Substitutions in a minibinder against an RNA 2',3'-cyclic phosphodiesterase

The target is an RNA 2',3'-cyclic phosphodiesterase from Methylophilaceae, and the starting design is a 64-residue minibinder. Every structure and binding outcome here comes from computation, with nothing measured.

Target sequence: MQIKNSSVARVFFALWPEALARRALHTLTMEYQSRCEARAMGADTLHMTLLFLGEIERACLPRLIQTADKVSAPAFGFILERLSFWQHNRIAYAAPLEKIPALCQLVTALQQELIAAGFWFDNHEFNPHVTLLRRVGHVLESQAITPIMWWVDSFVLVESVMTDRGVHYQILQKWPLSPMIAQC

Starting design: MIDLDDEEADSELESLFERRAKEKGYSEGEVYLIFDGPNPKLHDKRYEALAEIFEQVKAEFYAR

Predicted structure:
């Protein structure tokens, strides 16, 4: 493990897509980039943020990880069904059409454990999305897409690292979710 | 200015916005919501003010 000189780490919890979902998201990204002027997010940066923490002291990372160790939630699948656009920040994103109970359960469990351990985060409504394009030059109408299947069997803690060449993501820890158990 | 790709430009914009917002007492989470979340200004005057800071920062950044 490399030890960084900075005393703080900028961190968030996320779902990181597995190979099939990542490929489908990247294909969608490139399709829409060809149709508008925009910055395409790289395939290896595609993710759904669960909870943004911002800068925390690196000395607190072990306690943060131990707190997240307590999260227990089932693995689940869901689909991304819409491509949508936010005008104020010019972001095009993929999102589910309906609420996903298992995803909401995971986010709630994570939030509850972090609050109990004394971690601070902004208590804003969870808006599940995957950012695909930034600086989109034209308003895009929300539209249906060919559904993208995403099997979720883990969540991650990620550090965003500022470099001369932009922001890079480093996965600090990964937690498995409980497999579904067939009962007879 | 390093002209390697647009990712570096977005990082510089985010950093400038974050610094300006922090000077006004906004948290990193609030900045993140503006930068990568739904438009809050229809429902919250605090976020309307932050969104205006973002517009100012964008105008300054892209005027270069």
């Amino acid at each position: 493990m490399q030890i960084k000189n900075s005393s703080v780490a900028r961190v968030f919890f996320a779902l990181w897509p597995e190979a099939l979902a990542r490929r489908a998201l990247h294909t969608l990204t490139m399709e829409y980039q060809s149709r508008c002027e925009a910055r395409a997010m790289g395939a290896d940066t595609l993710h759904m943020t669960l909870l943004f923490l911002g800068e925390i002291e690196r000395a607190c990372l072990p306690r943060l990880i131990q707190t997240a160790d307590k999260v227990s939630a089932p693995a689940f699948g869901f689909i991304l069904e819409r491509l949508s656009f936010w005008q104020h920040n010019r972001i095009a994103y993929a999102a589910p059409l309906e609420k996903i109970p298992a995803l909401c359960q995971l986010v709630t469990a994570l939030q509850q454990e972090l609050i109990a351990a004394g971690f601070w985060f902004d208590n804003h409504e969870f808006n599940p999305h995957v950012t695909l394009l930034r600086r989109v030059g034209h308003v895009l109408e929300s539209q249906a897409i060919t559904p993208i299947m995403w099997w979720v069997d883990s969540f991650v803690l990620v550090e965003s690292v500022m470099t001369d060449r932009g922001v890079h993501y480093q996965i600090l820890q990964k937690w498995p979710l409980s497999p579904m158990i067939a009962q007879c | 200015m390093i002209d390697l790709d647009d990712e570096e430009a977005d990082s510089e914009l985010e950093s400038l916005f974050e610094r300006r917002a922090k000077e006004k007492g906004y948290s990193e989470g609030e900045v993140y919501l503006i930068f990568d979340g739904p438009n809050p200004k229809l429902h919250d005057k605090r976020y309307e003010a932050l969104a205006e800071i973002f517009e100012q920062v964008k105008a300054e950044f892209y005027a270069r």

The binder's acidic helix 1 faces target R10, R39 and R135. Helix 2 runs from target E55 and D122 past F52 to H129 and R134. The following loop and helix 3 lie around target W86, H88 and N89. Each variant is built on the current lead, initially this design, and is carried forward only if predicted to improve on it.

Variant 1. D10->A + F54->Y. D10 in helix 1 forms salt bridges with target R39 and R135, and F54 in helix 3 rests on target N89. Were the binder to take on both, the predicted result would be a loss of binding. A10 only grazes R135, Y54 has no lasting contact, and binder E14 and K58 lose their polar links. Removing a carboxylate from between arginines plausibly contributes.

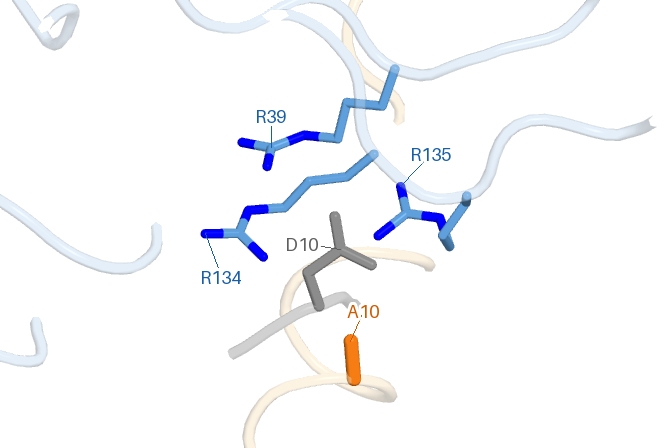
D10->A beside target R39, R134 and R135, with the old side chain gray, the new one orange and target residues blue. Dashes in these pictures mark polar contacts in a single prediction; the description keeps to bonds found in a majority of the models.

Variant 2. E14->Q + E30->W. E14 in helix 1 pairs with target R10. E30 in helix 2 bonds through its backbone to target D122, despite their like charges. The predicted change in binding is a decrease. Q14 merely brushes target R10 and M162, and W30 lies against D122 without the hydrogen bond. The lost polar contacts may outweigh any relief of repulsion, even though binder E28 now pairs with R10.

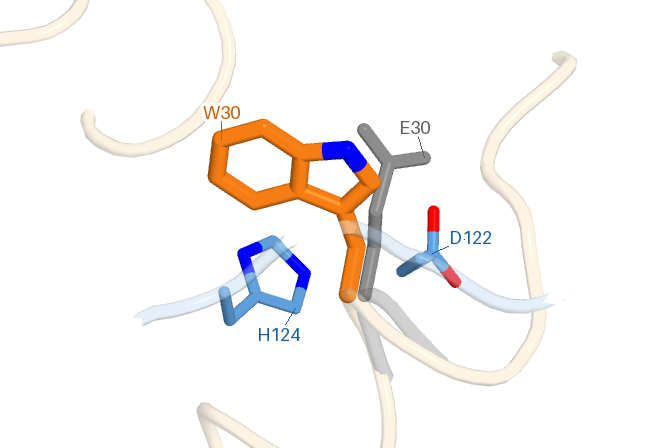
E30->W with target D122 and H124.

Variant 3. E18->F + G37->N. E18 in helix 1 skims target R10, while the backbone of G37, just past helix 2, bonds to target H88 and N89. When assessed, this binder is predicted to underperform the current lead by far. No reliable pose emerges. The loop may need glycine's conformational freedom, though E18->F could also be responsible.

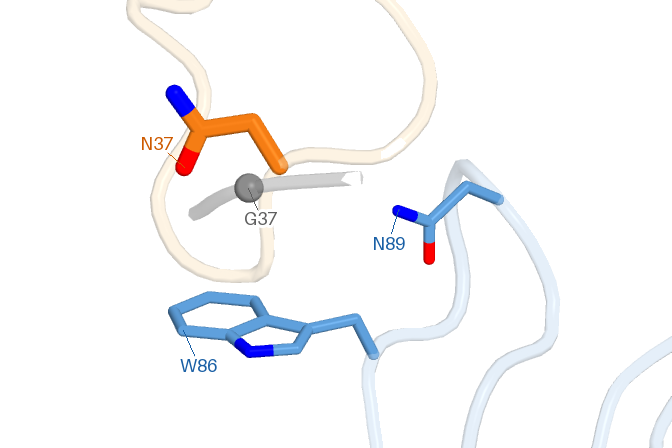
G37->N with target W86 and N89.

Variant 4. S27->H + I34->S. S27, just before helix 2, hydrogen-bonds to target D122, and the backbone of I34 bonds to target H88 and N89. Once these substitutions are introduced, the modelled interaction weakens sharply. The binder cannot be placed with confidence. Histidine may fit poorly beside D122, or serine may give the end of helix 2 too little support.

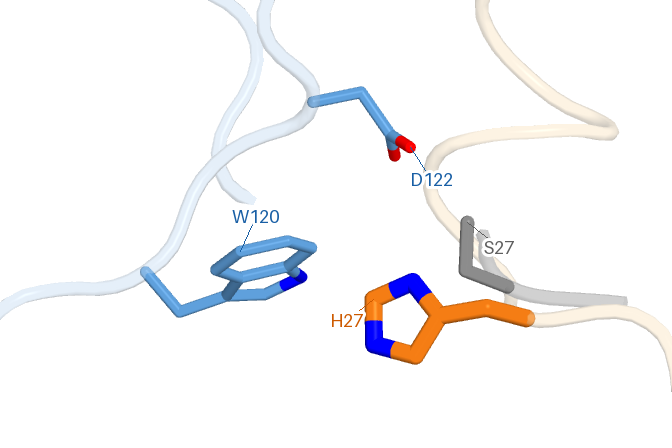
S27->H overlaid on the current lead's pose, with target W120 and D122.

Variant 5. G29->F + D36->Y + P38->Y. In helix 2, G29 makes a backbone bond to target D122, and D36 engages target I91, H129, T131 and R134. Loop residue P38 sits on target W86 and N127. With all three, the expected result would be a large loss of binding. The pose is uncertain, perhaps because aromatic rings crowd places where small residues approach the target closely.

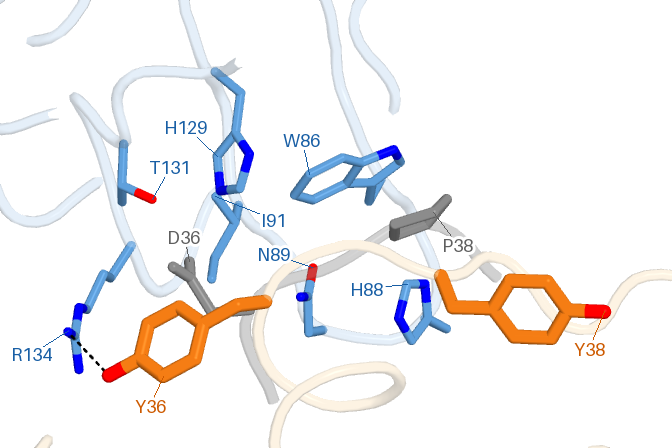
D36->Y and P38->Y with target W86, H88, N89, I91, H129, T131 and R134.

Variant 6. F35->V + D36->N. F35 leans on target R134 and bonds through its backbone to target N89. D36 forms a salt bridge with R134 and contacts target I91, H129 and T131. The predicted change in binding is a large increase, making this the current lead. V35 keeps only the N89 bond. N36 keeps the backbone bond to H129 and hydrogen-bonds to R134, while binder N39 gains a bond to target H88. A smaller side chain beside a neutral amide may seat more easily, but the contacts alone do not explain so large a gain.

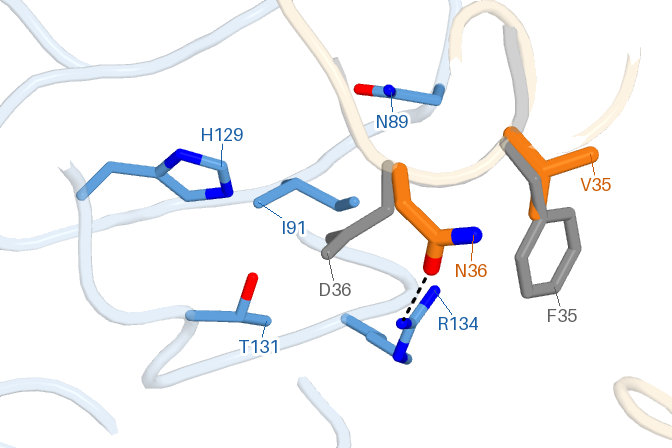
F35->V and D36->N with target N89, I91, H129, T131 and R134.

Variant 7. S27->W + L33->H. S27 now touches target W120 as well as bonding to D122, and L33 in helix 2 rests against target H124. On assessment, the variant is predicted to underperform the current lead. W27 retains only W120, and H33 contacts D122 and H124. Binder Y47 gains a bond to D122, but S27's bond and that of binder G29 disappear, suggesting that a small hydroxyl suits this spot.

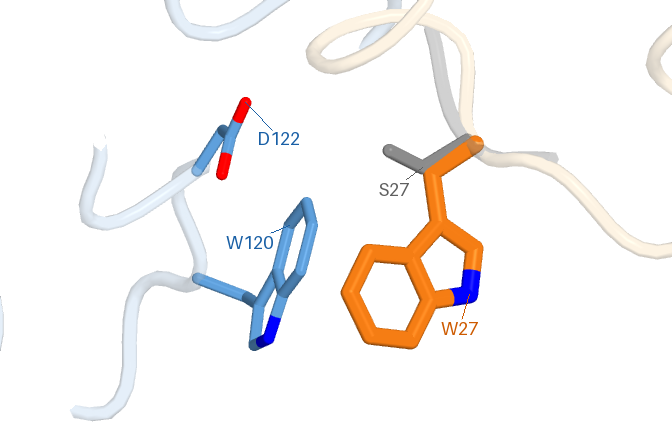
S27->W with target W120 and D122.

Variant 8. S27->E + Y62->F. S27 bonds to target D122 beside W120, and Y62 in helix 3 bonds to target R135. Once both are replaced, the computed interaction weakens. E27 and F62 still touch W120 and R135 respectively, but neither hydrogen bond survives, and binder G29 again lets go of D122. Glutamate is probably a poor partner for aspartate, and phenylalanine lacks tyrosine's hydroxyl.

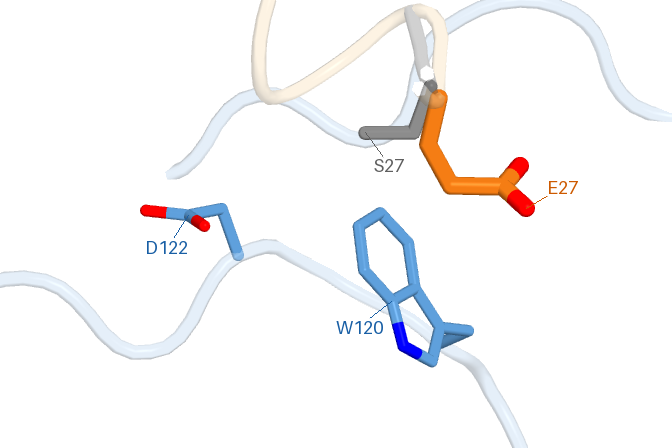
S27->E with target W120 and D122.

Variant 9. E18->K + F54->S. In the current lead, E18 forms a salt bridge with target R10, and F54 contacts target N89. Were the binder to adopt this pair, the predicted result would be a major loss of binding. K18 puts positive charge near R10, S54 makes no steady contact, and binder N39 and Y62 lose hydrogen bonds. Repulsion and lost packing are both plausible causes.

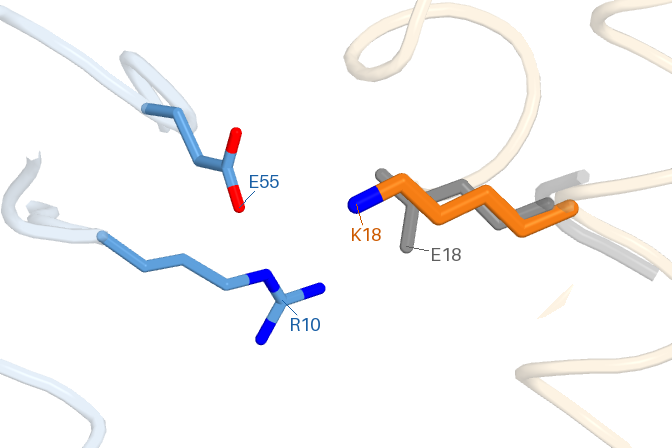
E18->K with target R10 and E55.

Variant 10. E14->D + N36->D. E14 now only grazes target R10, while N36 bonds to target H129 and R134. The expected change in binding is a decrease. D14 pairs with R134, and D36 contacts target I91, H129 and T131 but not R134. Since V35 remains, this hints that the amide mattered in variant 6, although E14->D clouds the comparison.

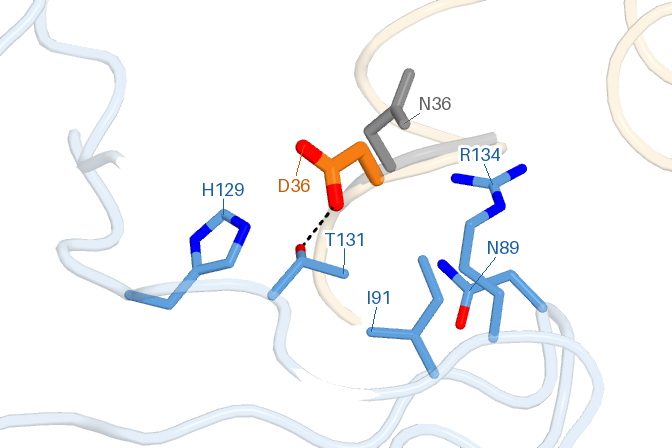
N36->D with target N89, I91, H129, T131 and R134.

Variant 11. D10->E + E28->R + E55->Q. D10 bridges target R39 and R135. E28, at the start of helix 2, lies on target G54 and E55 and bonds to the latter's backbone. The binder's own E55, in helix 3, brushes target H88. When assessed, the variant is predicted to fall far below the current lead. E10 loses the R135 salt bridge and R28 makes only glancing contacts, though Q55 bonds to H88's backbone. Side-chain fit may matter more at position 28 than opposing the charge of target E55.

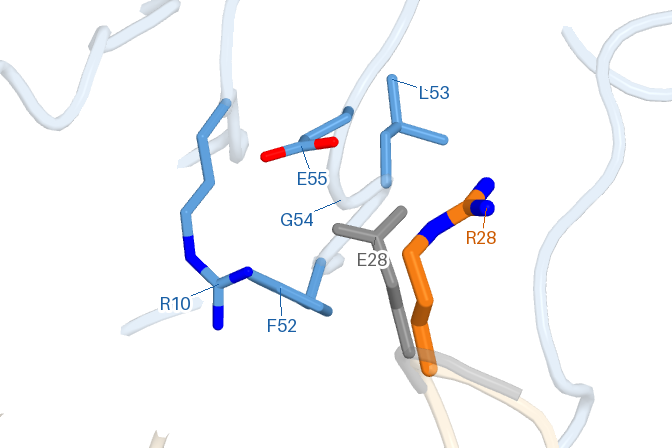
E28->R with target R10, F52, L53, G54 and E55.

Variant 12. E7->M + E28->N + L33->Y. E7 in helix 1 touches target R39 and G166, E28 bonds to the backbone of target E55, and L33 meets target H124. Once all three are introduced, the modelled interaction weakens greatly. M7 keeps E7's packing, and Y33 adds packing and a backbone bond on target F52. N28, however, loses its bond and hardly reaches the surface, suggesting that asparagine is too short.

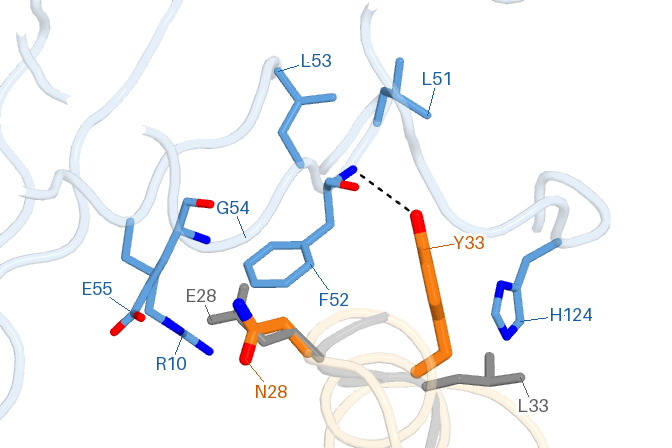
E28->N and L33->Y with target R10, L51, F52, L53, G54, E55 and H124.

Variant 13. S11->V + E28->Q + A51->L. S11 in helix 1 skims target M162 and G166, E28 sits on target G54 and E55, and A51 in helix 3 has no stable contact. With these substitutions, the predicted result would be an improvement in binding, and the variant becomes the current lead. V11 settles on M162 and G166, L51 reaches target H88, and binder E7 gains a bond to the backbone of target V167. Q28 preserves glutamate's reach and hydrogen bond without its charge. The added nonpolar packing may help, but no substitution is isolated.

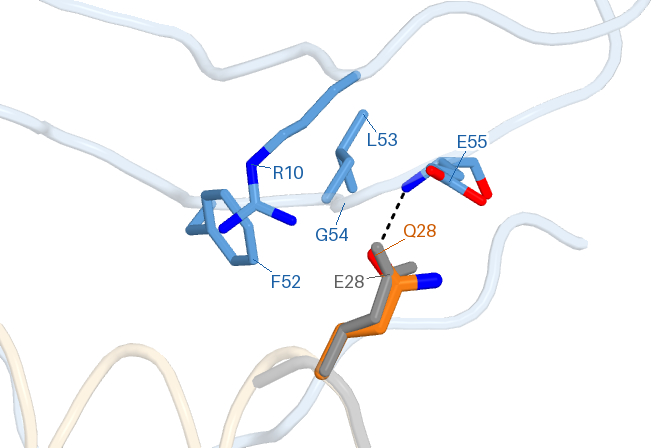
E28->Q with target R10, F52, L53, G54 and E55.

Variant 14. I34->V + N36->V. The backbone of I34 bonds to target H88 and N89, and N36 bonds to target H129 and R134. The computed change in binding is a steep decrease. The backbone bonds persist and V36 touches target I91, but the R134 bond is gone. Position 36 probably needs a polar side chain, although trimming I34 may also cost something.

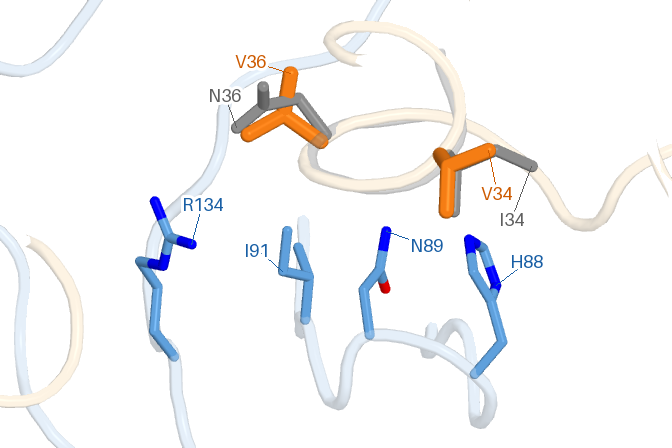
I34->V and N36->V with target H88, N89, I91 and R134.

Variant 15. N39->A + Y47->M. Loop residue N39 now only brushes target W86 and H88, and Y47 in helix 3 is similarly loose against target D122 and H124. On assessment, this binder is predicted to outperform the current lead, and replaces it. A39 and binder F54 pack against H88, binder K41 pairs with target E125, and M47 has no persistent contact. Shedding underused polar groups may let the loop settle closer.

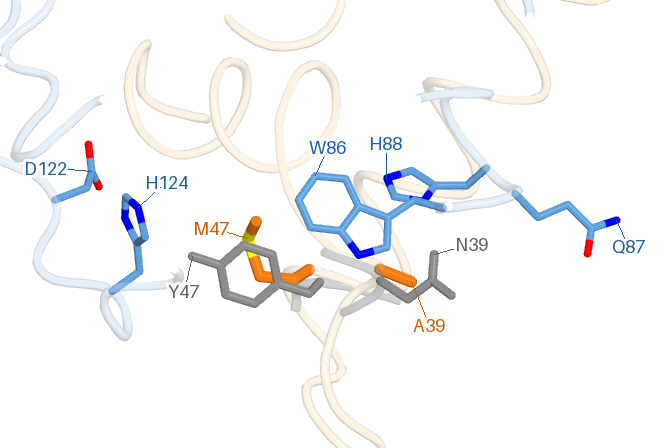
N39->A and Y47->M with target W86, Q87, H88, D122 and H124.

Variant 16. Y32->N + P38->I. Y32 in helix 2 bonds to target T49 and lies against it and F52, while P38 rests on target W86 and N127. Once both are substituted, the predicted interaction weakens drastically. No dependable pose is found. Losing either the aromatic anchor or proline's hold on the loop's shape could account for this.

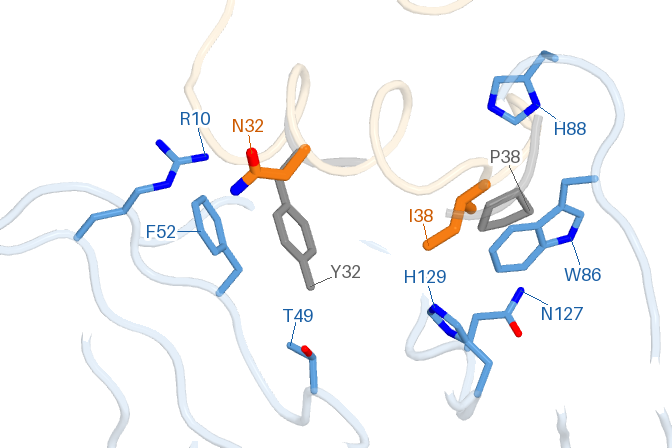
Y32->N and P38->I overlaid on the current lead's pose, with target R10, T49, F52, W86, H88, N127 and H129.

Variant 17. V11->N + Q28->E. V11 covers target M162 and G166, and Q28 contacts target G54 and E55. Were the binder to take on both, the expected result would be essentially no change in binding, so the current lead stays. N11 keeps only M162. E28 retains the backbone bond and adds a salt bridge to target R10 and packing on F52, but brings negative charge back beside E55. These effects may cancel, or both positions may tolerate either residue.

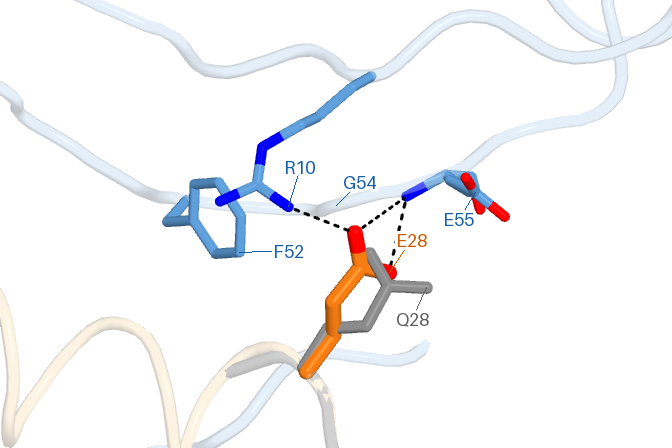
Q28->E with target R10, F52, G54 and E55.

The best design overall is variant 15, carrying S11->V + E28->Q + F35->V + D36->N + N39->A + Y47->M + A51->L. It has a confidently modelled interface and is predicted to bind far better than the start.

Final design: MIDLDDEEADVELESLFERRAKEKGYSQGEVYLIVNGPAPKLHDKRMEALLEIFEQVKAEFYAR

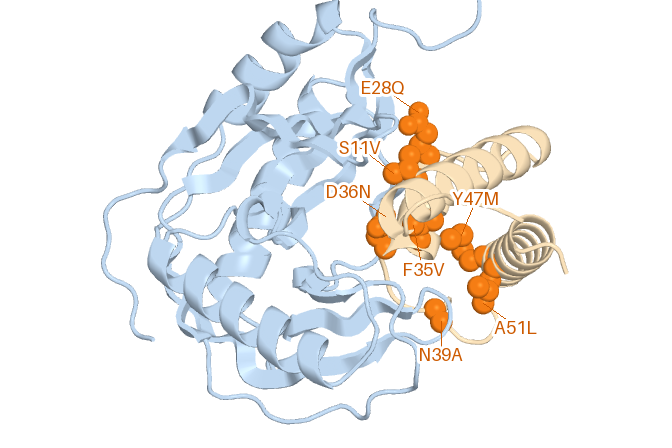
The whole final complex, with the target pale blue, the binder pale orange and side chains that differ from the start as orange spheres.

Because substitutions always came in groups, preferences at single positions remain inferences. The predictions favor an acidic helix 1, with D6, E7 and D10 facing target R39 and R135, and E14 and E18 facing target R10. At the start of helix 2, they favor small S27 and G29 against target D122, and glutamine or glutamate at 28 to reach the backbone of target E55. Further along, they favor Y32 on target T49 and F52, L33 on target H124, and I34, V35, G37 and P38 shaping the backbone beside target W86, H88 and N89. A compact polar residue, preferably asparagine, suits position 36 near target H129 and R134. Nonpolar A39, L51 and F54 cover target H88, while binder Y62 offers a hydroxyl to target R135.

The predictions disfavor positive charge beside target R10, removal of the acid at binder position 10, and bulky replacements at 27, 29 or 36 to 38. They also disfavor arginine or asparagine at 28, and giving up the binder's Y32 or F54.